Scientist: A tyrosine sits at one edge of this site, toward the end of a helix rich in alanine and leucine. The target is an M17 family peptidase N-terminal domain-containing protein from Nitrobacteraceae, possibly just one domain of it, and the design is a 78-residue minibinder.

Target sequence: SQAARGTLVVFSDDALKLGKATTKALGAAAALVERAAAASKFKGKTGATLDILAPEGVKVDRLLVIGTGKAEEIKETDLLKFGGVLAGKIGSSADTVTVIAELPSAEMTAEQAASVASGMLLRAYKFDRYKTKKKDDEEKRGTVN

Starting design: MSEAEREFRRFLRRFQRAARENLEARGADPEMIAEIDADFEESLPKPLGGKIRSPLLEIEFPSPSILIVRPRRRPRRQ

Folding the sequences together gives this model.
């Protein structure tokens, strides 16, 4: 969490609450999240993002906060959405992405983590499959010349 | 085999099953699912930490609380 580079991803509920391990990992940067949220009108709604570049107080290039909505109402489909949002936000990044697998009220279960991972894979798979299909079509057209 | 090791193995198996079910329910290509399952099974004999590799992403669990995600297109800029 004090990584020298890359992206750190954390989750916040709609009261801007962070999990215990998340708060500890952020240290002083936890206060930055509240200030940045106020400035950008981030309210922790389900799937919303707060994207802080070069954040002070934590040694990462990027801090990405994903809103969960109300912590006690998080559903599996929400977790899939978070994965998709995450994959979309880190798309072309070459750096390592560290995700703290902790929702505001508790560490993720295996099933919850799987839902987030599945969302990431589905987003990446559909994107890659679309690219691959375009390449095949282009190759067919190229032979017409 | 320690109880902690058994618990982490159960976590990883639950994770794999849930991920496969989610992908199937969302219409993912069966070939993609098979590759993910194969990569996961290949990684299981290794030290605890578990890894999943797909053509586009590598996901690693050094512990249940941490996911490490790396793009897999090119090693140096991904």
């Amino acid at each position: 969490s004090q990584a020298a580079r890359g992206t750190l991803v954390v989750f916040s509920d709609d009261a801007l609450k962070l999990g215990k391990a998340t708060t500890k990992a952020l240290g002083a940067a936890a206060a930055l999240v509240e200030r940045a949220a106020a400035a950008s009108k981030f309210k922790g709604k389900t799937g919303a993002t707060l994207d802080i570049l070069a954040p002070e107080g934590v040694k990462v290039d990027r801090l990405l906060v994903i809103g969960t909505g109300k912590a006690e109402e998080i559903k599996e489909t929400d977790l899939l959405k978070f994965g998709g949002v995450l994959a979309g936000k880190i798309g072309s990044s070459a750096d390592t992405v560290t995700v703290i697998a902790e929702l505001p009220s508790a560490e993720m279960t295996a099933e919850q983590a799987a839902s987030v991972a599945s969302g990431m894979l589905l987003r990446a798979y559909k994107f890659d499959r679309y690219k691959t299909k375009k390449k095949d079509d282009e190759e067919k057209r190229g032979t017409v010349n | 085999m320690s109880e902690a090791e058994r618990e982490f193995r159960r976590f990883l198996r639950r994770f794999q099953r849930a991920a496969r079910e989610n992908l199937e329910a969302r219409g993912a290509d069966p070939e993609m699912i098979a590759e993910i399952d194969a990569d996961f099974e290949e990684s299981l004999p290794k030290p605890l930490g578990g890894k999943i590799r797909s053509p586009l992403l590598e996901i690693e669990f050094p512990s249940p609380s941490i996911l490490i995600v790396r793009p897999r297109r090119r090693p140096r800029r991904q």

How do they fit together?

Colleague: Every structure and outcome here is a computed prediction, with no experimental check. The binder's first helix lies against the target helix that carries A110 through that tyrosine, Y125. Its third strand pairs with the target backbone at V97, V99 and A101.

Scientist: What does A18->K do in the binder's first helix?

Colleague: It ranks about level with the start. Binder A18 rests against target E111. The lysine keeps that contact, reaches A114 and forms a salt bridge with E76, but binder L23 loses touch with target S118. The start remains the running best.

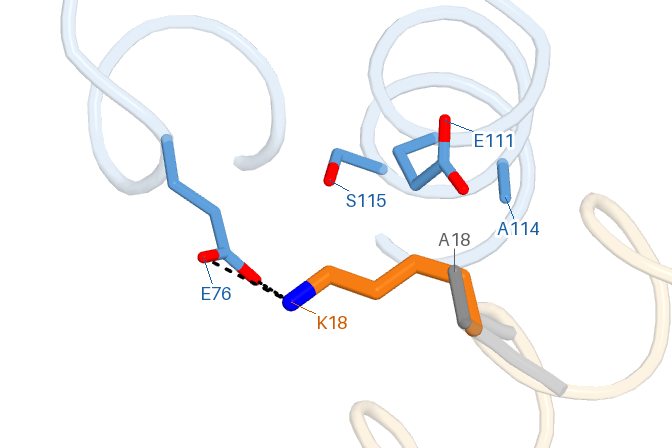
Binder A18->K near target E76, E111, A114 and S115, with the old side chain gray, the new one orange and target residues blue. Here and below, any dashes link polar atoms that lie close in one sampled model; some don't hold up in repeat predictions, and the text doesn't count them.

Scientist: And S65->F with L67->Y, just before and within the third strand?

Colleague: Predicted affinity is much the same. Both positions keep their backbone hydrogen bonds. F65 trades a hydrogen bond to target E107 for packing, while Y67 extends beyond target V99 to A101, A113, V116 and M120. Binder F61 and I66 lose contacts, which may offset the gains. Neither substitution is kept.

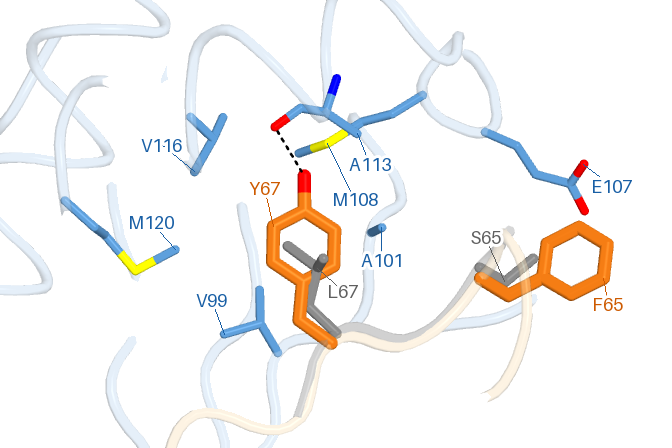
Binder L67->Y and S65->F with target V99, A101, E107, A113, V116 and M120.

Scientist: What about Q78->N, at the binder's C-terminus?

Colleague: The ranking hardly moves, so Q78 stays. Neither amide side chain holds a steady contact with the target.

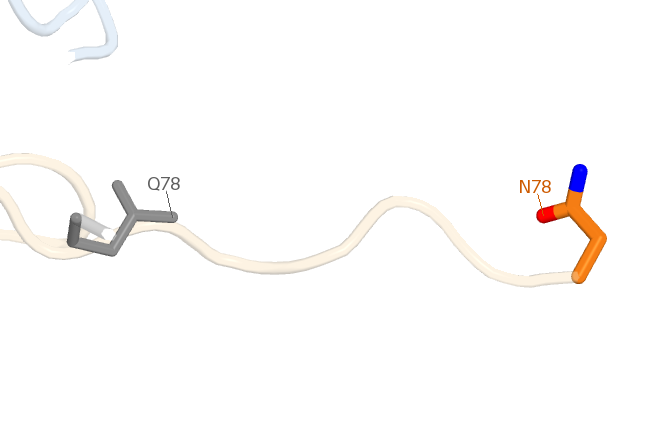
Binder Q78->N, with the old binder laid onto the new pose and no target residue near enough to draw.

Scientist: How does D29->E, in a loop, fare with I36->V, in the second helix?

Colleague: That variant is about as likely to bind, by the model, and is set aside. Binder D29 lies against target Y125 and hydrogen-bonds to it, whereas the longer glutamate only grazes K131. Either residue at 36 just brushes target L121. The bond to the tyrosine appears dispensable here.

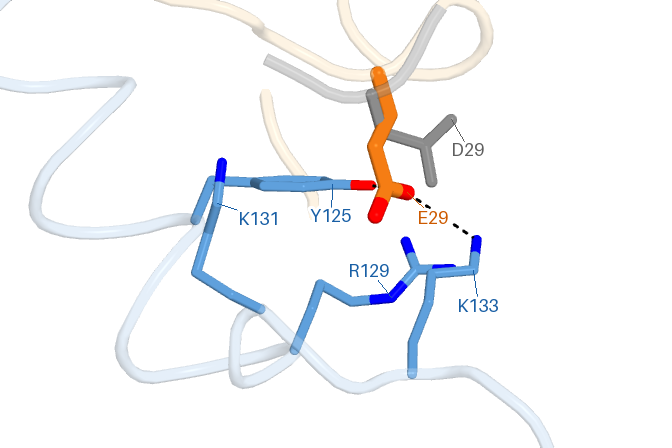
Binder D29->E with target Y125, R129, K131 and K133.

Scientist: Suppose I36->V comes with P71->Y, in the third strand.

Colleague: It scores alongside the start. The proline skims target S93 and D95, while the tyrosine settles against I90 and G91. Binder V36 has no steady contact, and F61 leaves target A113. Neither substitution carries forward.

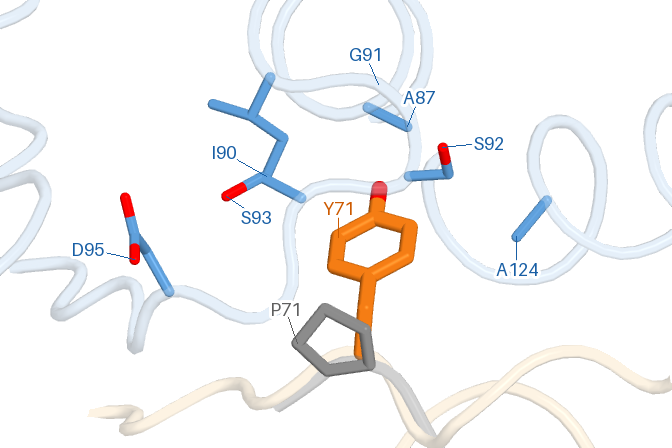
Binder P71->Y with target I90, G91, S93 and D95.

Scientist: What does L67->F do alone?

Colleague: Predicted affinity is essentially unchanged, and L67 stays. The backbone bond to target V99 persists and the ring reaches A101, V116 and M120. As in the variant with tyrosine here, binder I66 comes off target I100, so an aromatic ring may gain packing at its neighbor's expense.

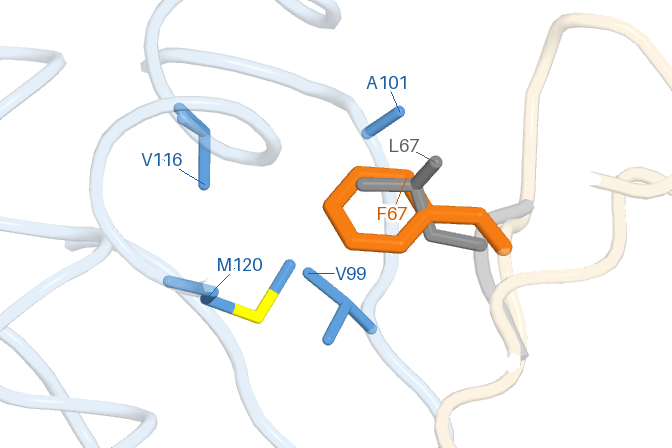
Binder L67->F with target V99, A101, V116 and M120.

Scientist: And I59->V with V69->M, in the second and third strands?

Colleague: The pair roughly ties with the start and is dropped. Binder I59 sits against target A117 and L121, while the shorter valine scarcely reaches A117. M69 does what valine does there, bonding to the backbone of target V97 and touching M120.

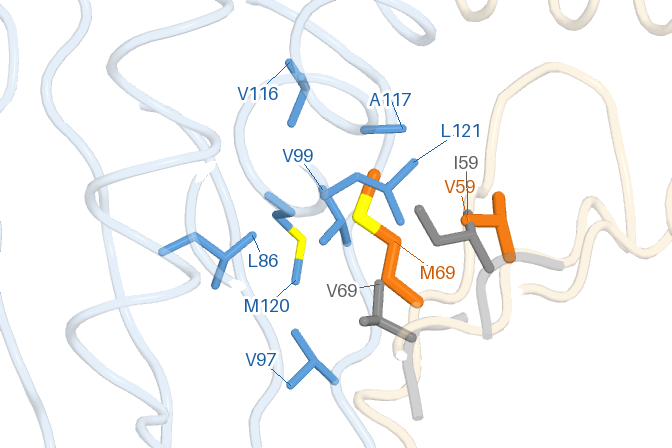
Binder V69->M and I59->V with target V97, A117, M120 and L121.

Scientist: What happens with L23->A, in the first helix?

Colleague: It ranks lower, so the leucine stays. Binder L23 covers target S118 and L122, and alanine holds neither. The pose shifts: binder F11 and R14 give way to E3 and A4 at target A110, and R14 loses its salt bridge to target E111, which now has the like-charged binder E7 nearby. The leucine's bulk probably helps hold the helix in place.

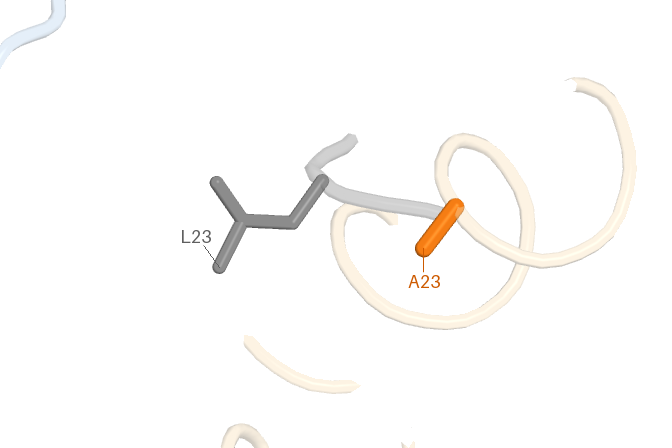
Binder L23->A, with the old binder laid onto the new pose and no target residue close enough to show.

Scientist: How about L56->M, in the loop before the second strand?

Colleague: There is no real change in rank, and it isn't kept. Methionine meets target A124 and D128 just as leucine does, one hydrophobic side chain standing in for another.

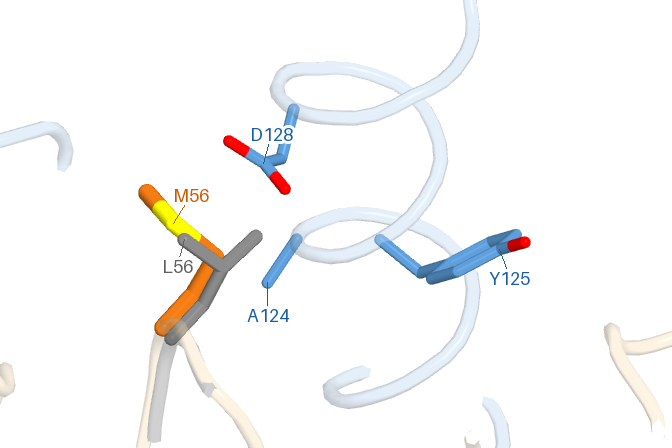
Binder L56->M with target A124, Y125 and D128.

Scientist: What of F11->I together with N22->A, both in the first helix?

Colleague: That variant scores far below the start and is discarded. In the start, binder F11 rests on target A110, and N22 hydrogen-bonds to S115 while touching S118. The variant cannot be placed reliably, so its contacts are unknown. Losing the ring, the polar amide or both could be responsible.

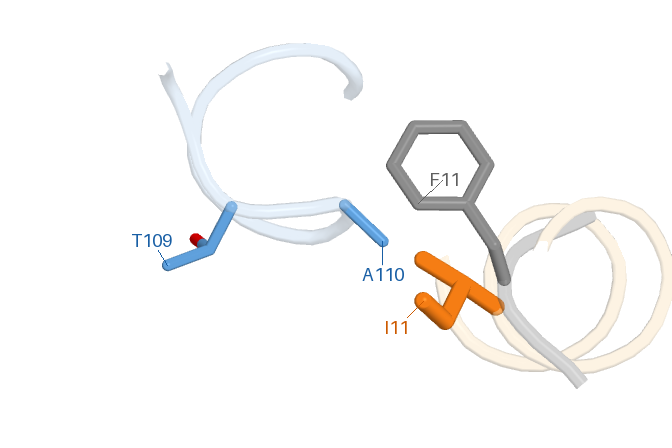
Binder F11->I near target T109 and A110, with the variant laid onto the earlier design's pose.

Scientist: And I68->T, in the third strand?

Colleague: By the model, it is no more or less likely to bind. Isoleucine lies against target T98, while threonine makes only glancing contact with T96, V97 and T98. That packing seems to matter little, though I68 stays.

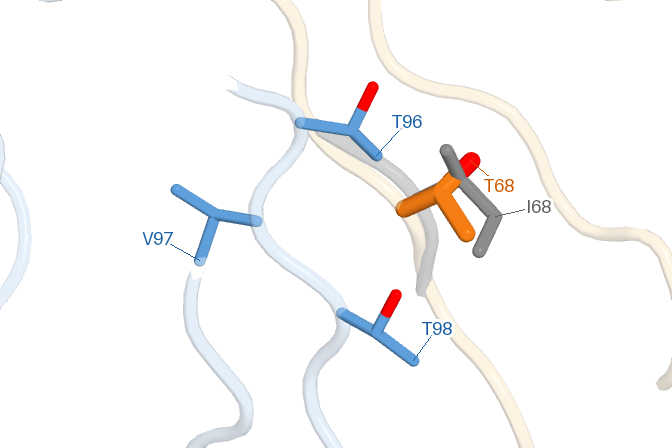
Binder I68->T with target T96, V97 and T98.

Scientist: What comes of L56->D with L67->M?

Colleague: Predicted affinity is higher, and this becomes the running best. M67 keeps the backbone bond to target V99, while its packing moves from V99 to A113. D56 still touches target A124 but brings a negative charge near D128, which would ordinarily be unfavorable. Flexible methionine may fit well between the target's strand and helix, but the contacts don't clearly explain the gain, and neither substitution is tested alone.

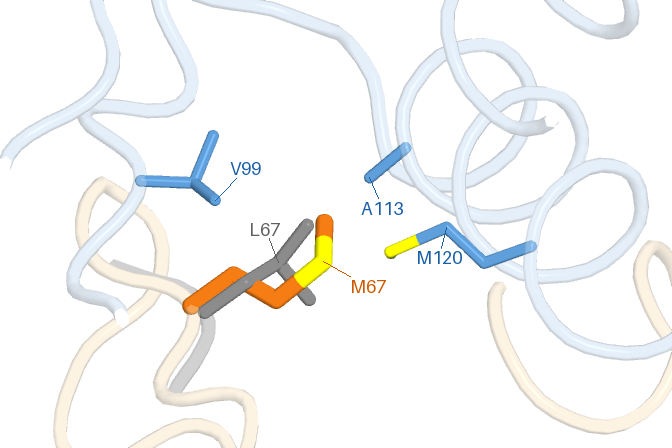
Binder L67->M with target V99, A113 and M120.

Scientist: On that background, what does N22->R do?

Colleague: It ranks about even with the running best and is not adopted. Arginine keeps the asparagine's hydrogen bond to target S115, lies along A114 and forms a salt bridge with E76. As with lysine at binder position 18, reaching that glutamate brings no clear benefit, perhaps because water competes for surface charges.

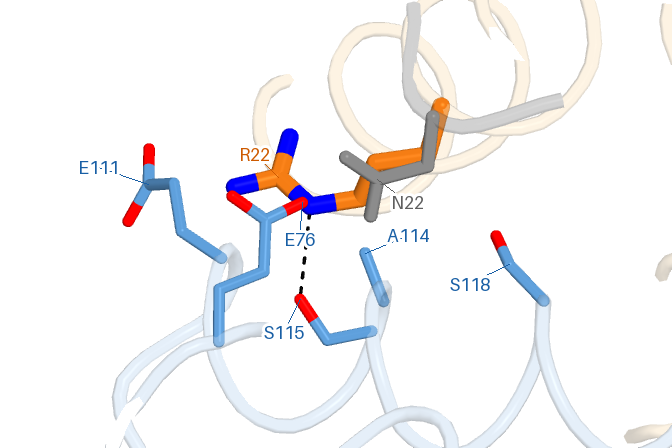
Binder N22->R with target E76, A114, S115 and S118.

Scientist: And A19->L, a turn earlier in that helix?

Colleague: This scores above the running best and replaces it. Binder A19 offers a backbone hydrogen bond to target S118, whereas leucine nestles against A117, S118 and L121. It likely fills space over the small target side chains and buries hydrophobic surface. As the only substitution, it earns the credit.

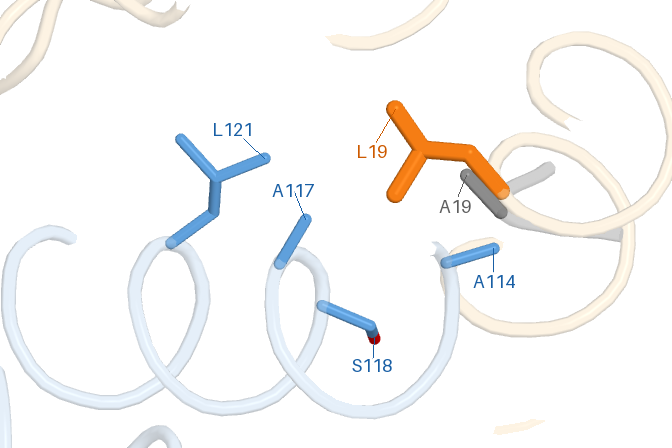
Binder A19->L with target A114, A117, S118 and L121.

Scientist: How do A18->Y and P71->F fare together?

Colleague: They leave predicted affinity about where it is, and neither is retained. Y18 touches target E111 as alanine does. Binder P71 rests on target A94, while phenylalanine spreads across L86, A87, I90, G91 and V97. Elsewhere, binder I36 gains packing and R74 a salt bridge, but R14, L57 and I59 lose some packing on the target helix, possibly cancelling the benefit.

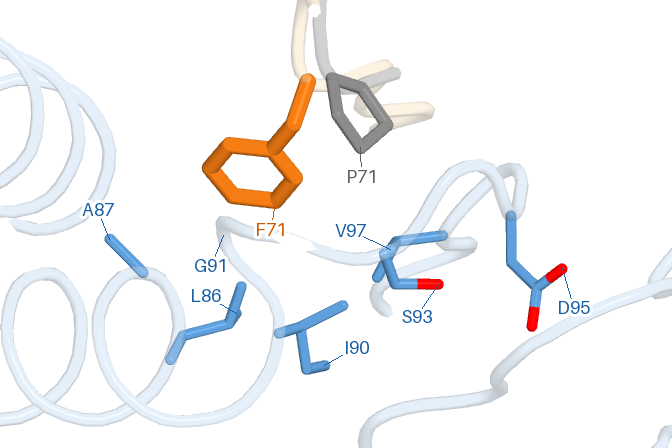
Binder P71->F with target L86, A87, I90, G91 and V97.

Scientist: What about N22->R with I52->L, in the first strand?

Colleague: This variant is more likely to bind, by the model, and both substitutions join the running best. Binder N22 by now hydrogen-bonds to target E76 and S118. Arginine instead makes a salt bridge with E76, hydrogen-bonds to S115 and lies along A114. Position 52 only grazes target L121 either way. Binder V69 and P71 also pick up target I90, while I59 leaves A117. Since N22->R alone is neutral on the earlier background, the gain could depend on L52, on having L19 beside the arginine, or on both.

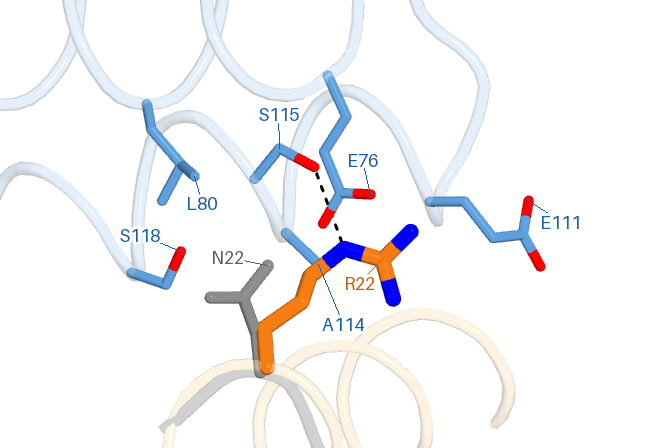
Binder N22->R with target E76, L80, A114, S115 and S118.

Scientist: And A28->M, in the loop after the first helix?

Colleague: It ranks with the running best, so A28 stays. Alanine hardly reaches target L122, while methionine lies across L121, L122 and Y125. Binder I59 regains target A117, and D29 loses its hydrogen bond to Y125. The added packing yields no net advantage.

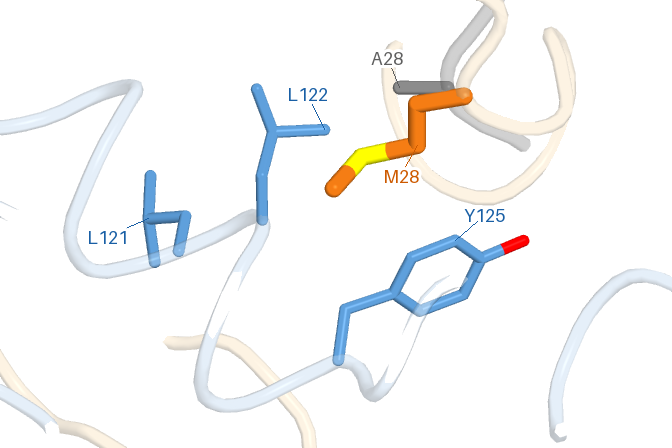
Binder A28->M with target L121, L122 and Y125.

Scientist: Which design is best overall?

Colleague: The one carrying A19->L, N22->R, I52->L, L56->D and L67->M. It ranks far higher than the start, and its interface is predicted with confidence.

Final design: MSEAEREFRRFLRRFQRALRERLEARGADPEMIAEIDADFEESLPKPLGGKLRSPDLEIEFPSPSIMIVRPRRRPRRQ

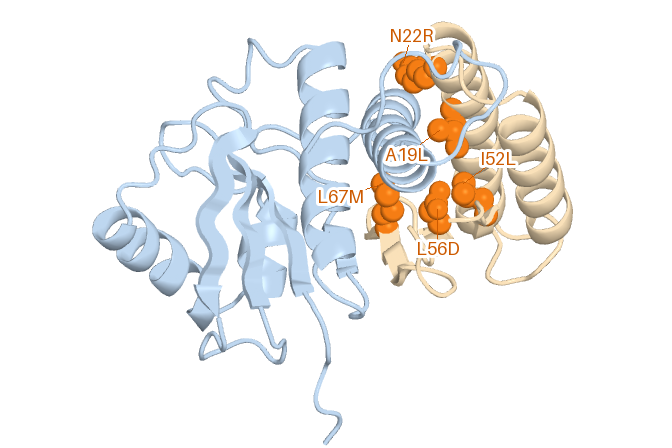
The whole final complex, with the target pale blue, the binder pale orange and side chains that differ from the start as orange spheres.

Scientist: So what does this target want from a binder?

Colleague: The predictions favor hydrophobic cover along the target helix from A110 to A124, supplied by binder F11, F15, L19, L23, L57, I59 and F61. The clearest evidence is at 19 and 23, where leucine ranks higher than alanine. Polar contacts border that patch in the best design: binder R14 pairs with target E111, and binder R22 with E76 and S115, though an added salt bridge alone does not raise the rank.

The best design also keeps backbone pairing from binder 65, 67 and 69 to target A101, V99 and V97. Those positions tolerate different side chains, with methionine at 67 favored in company with aspartate at 56.

The predictions argue against trimming binder L23 to alanine, and strongly against combining F11->I with N22->A. Aromatic rings at 67 or 71 add contacts without higher predicted affinity in these variants. Extra bulk looks most useful on the binder's first helix, where it faces target A117, S118 and L121.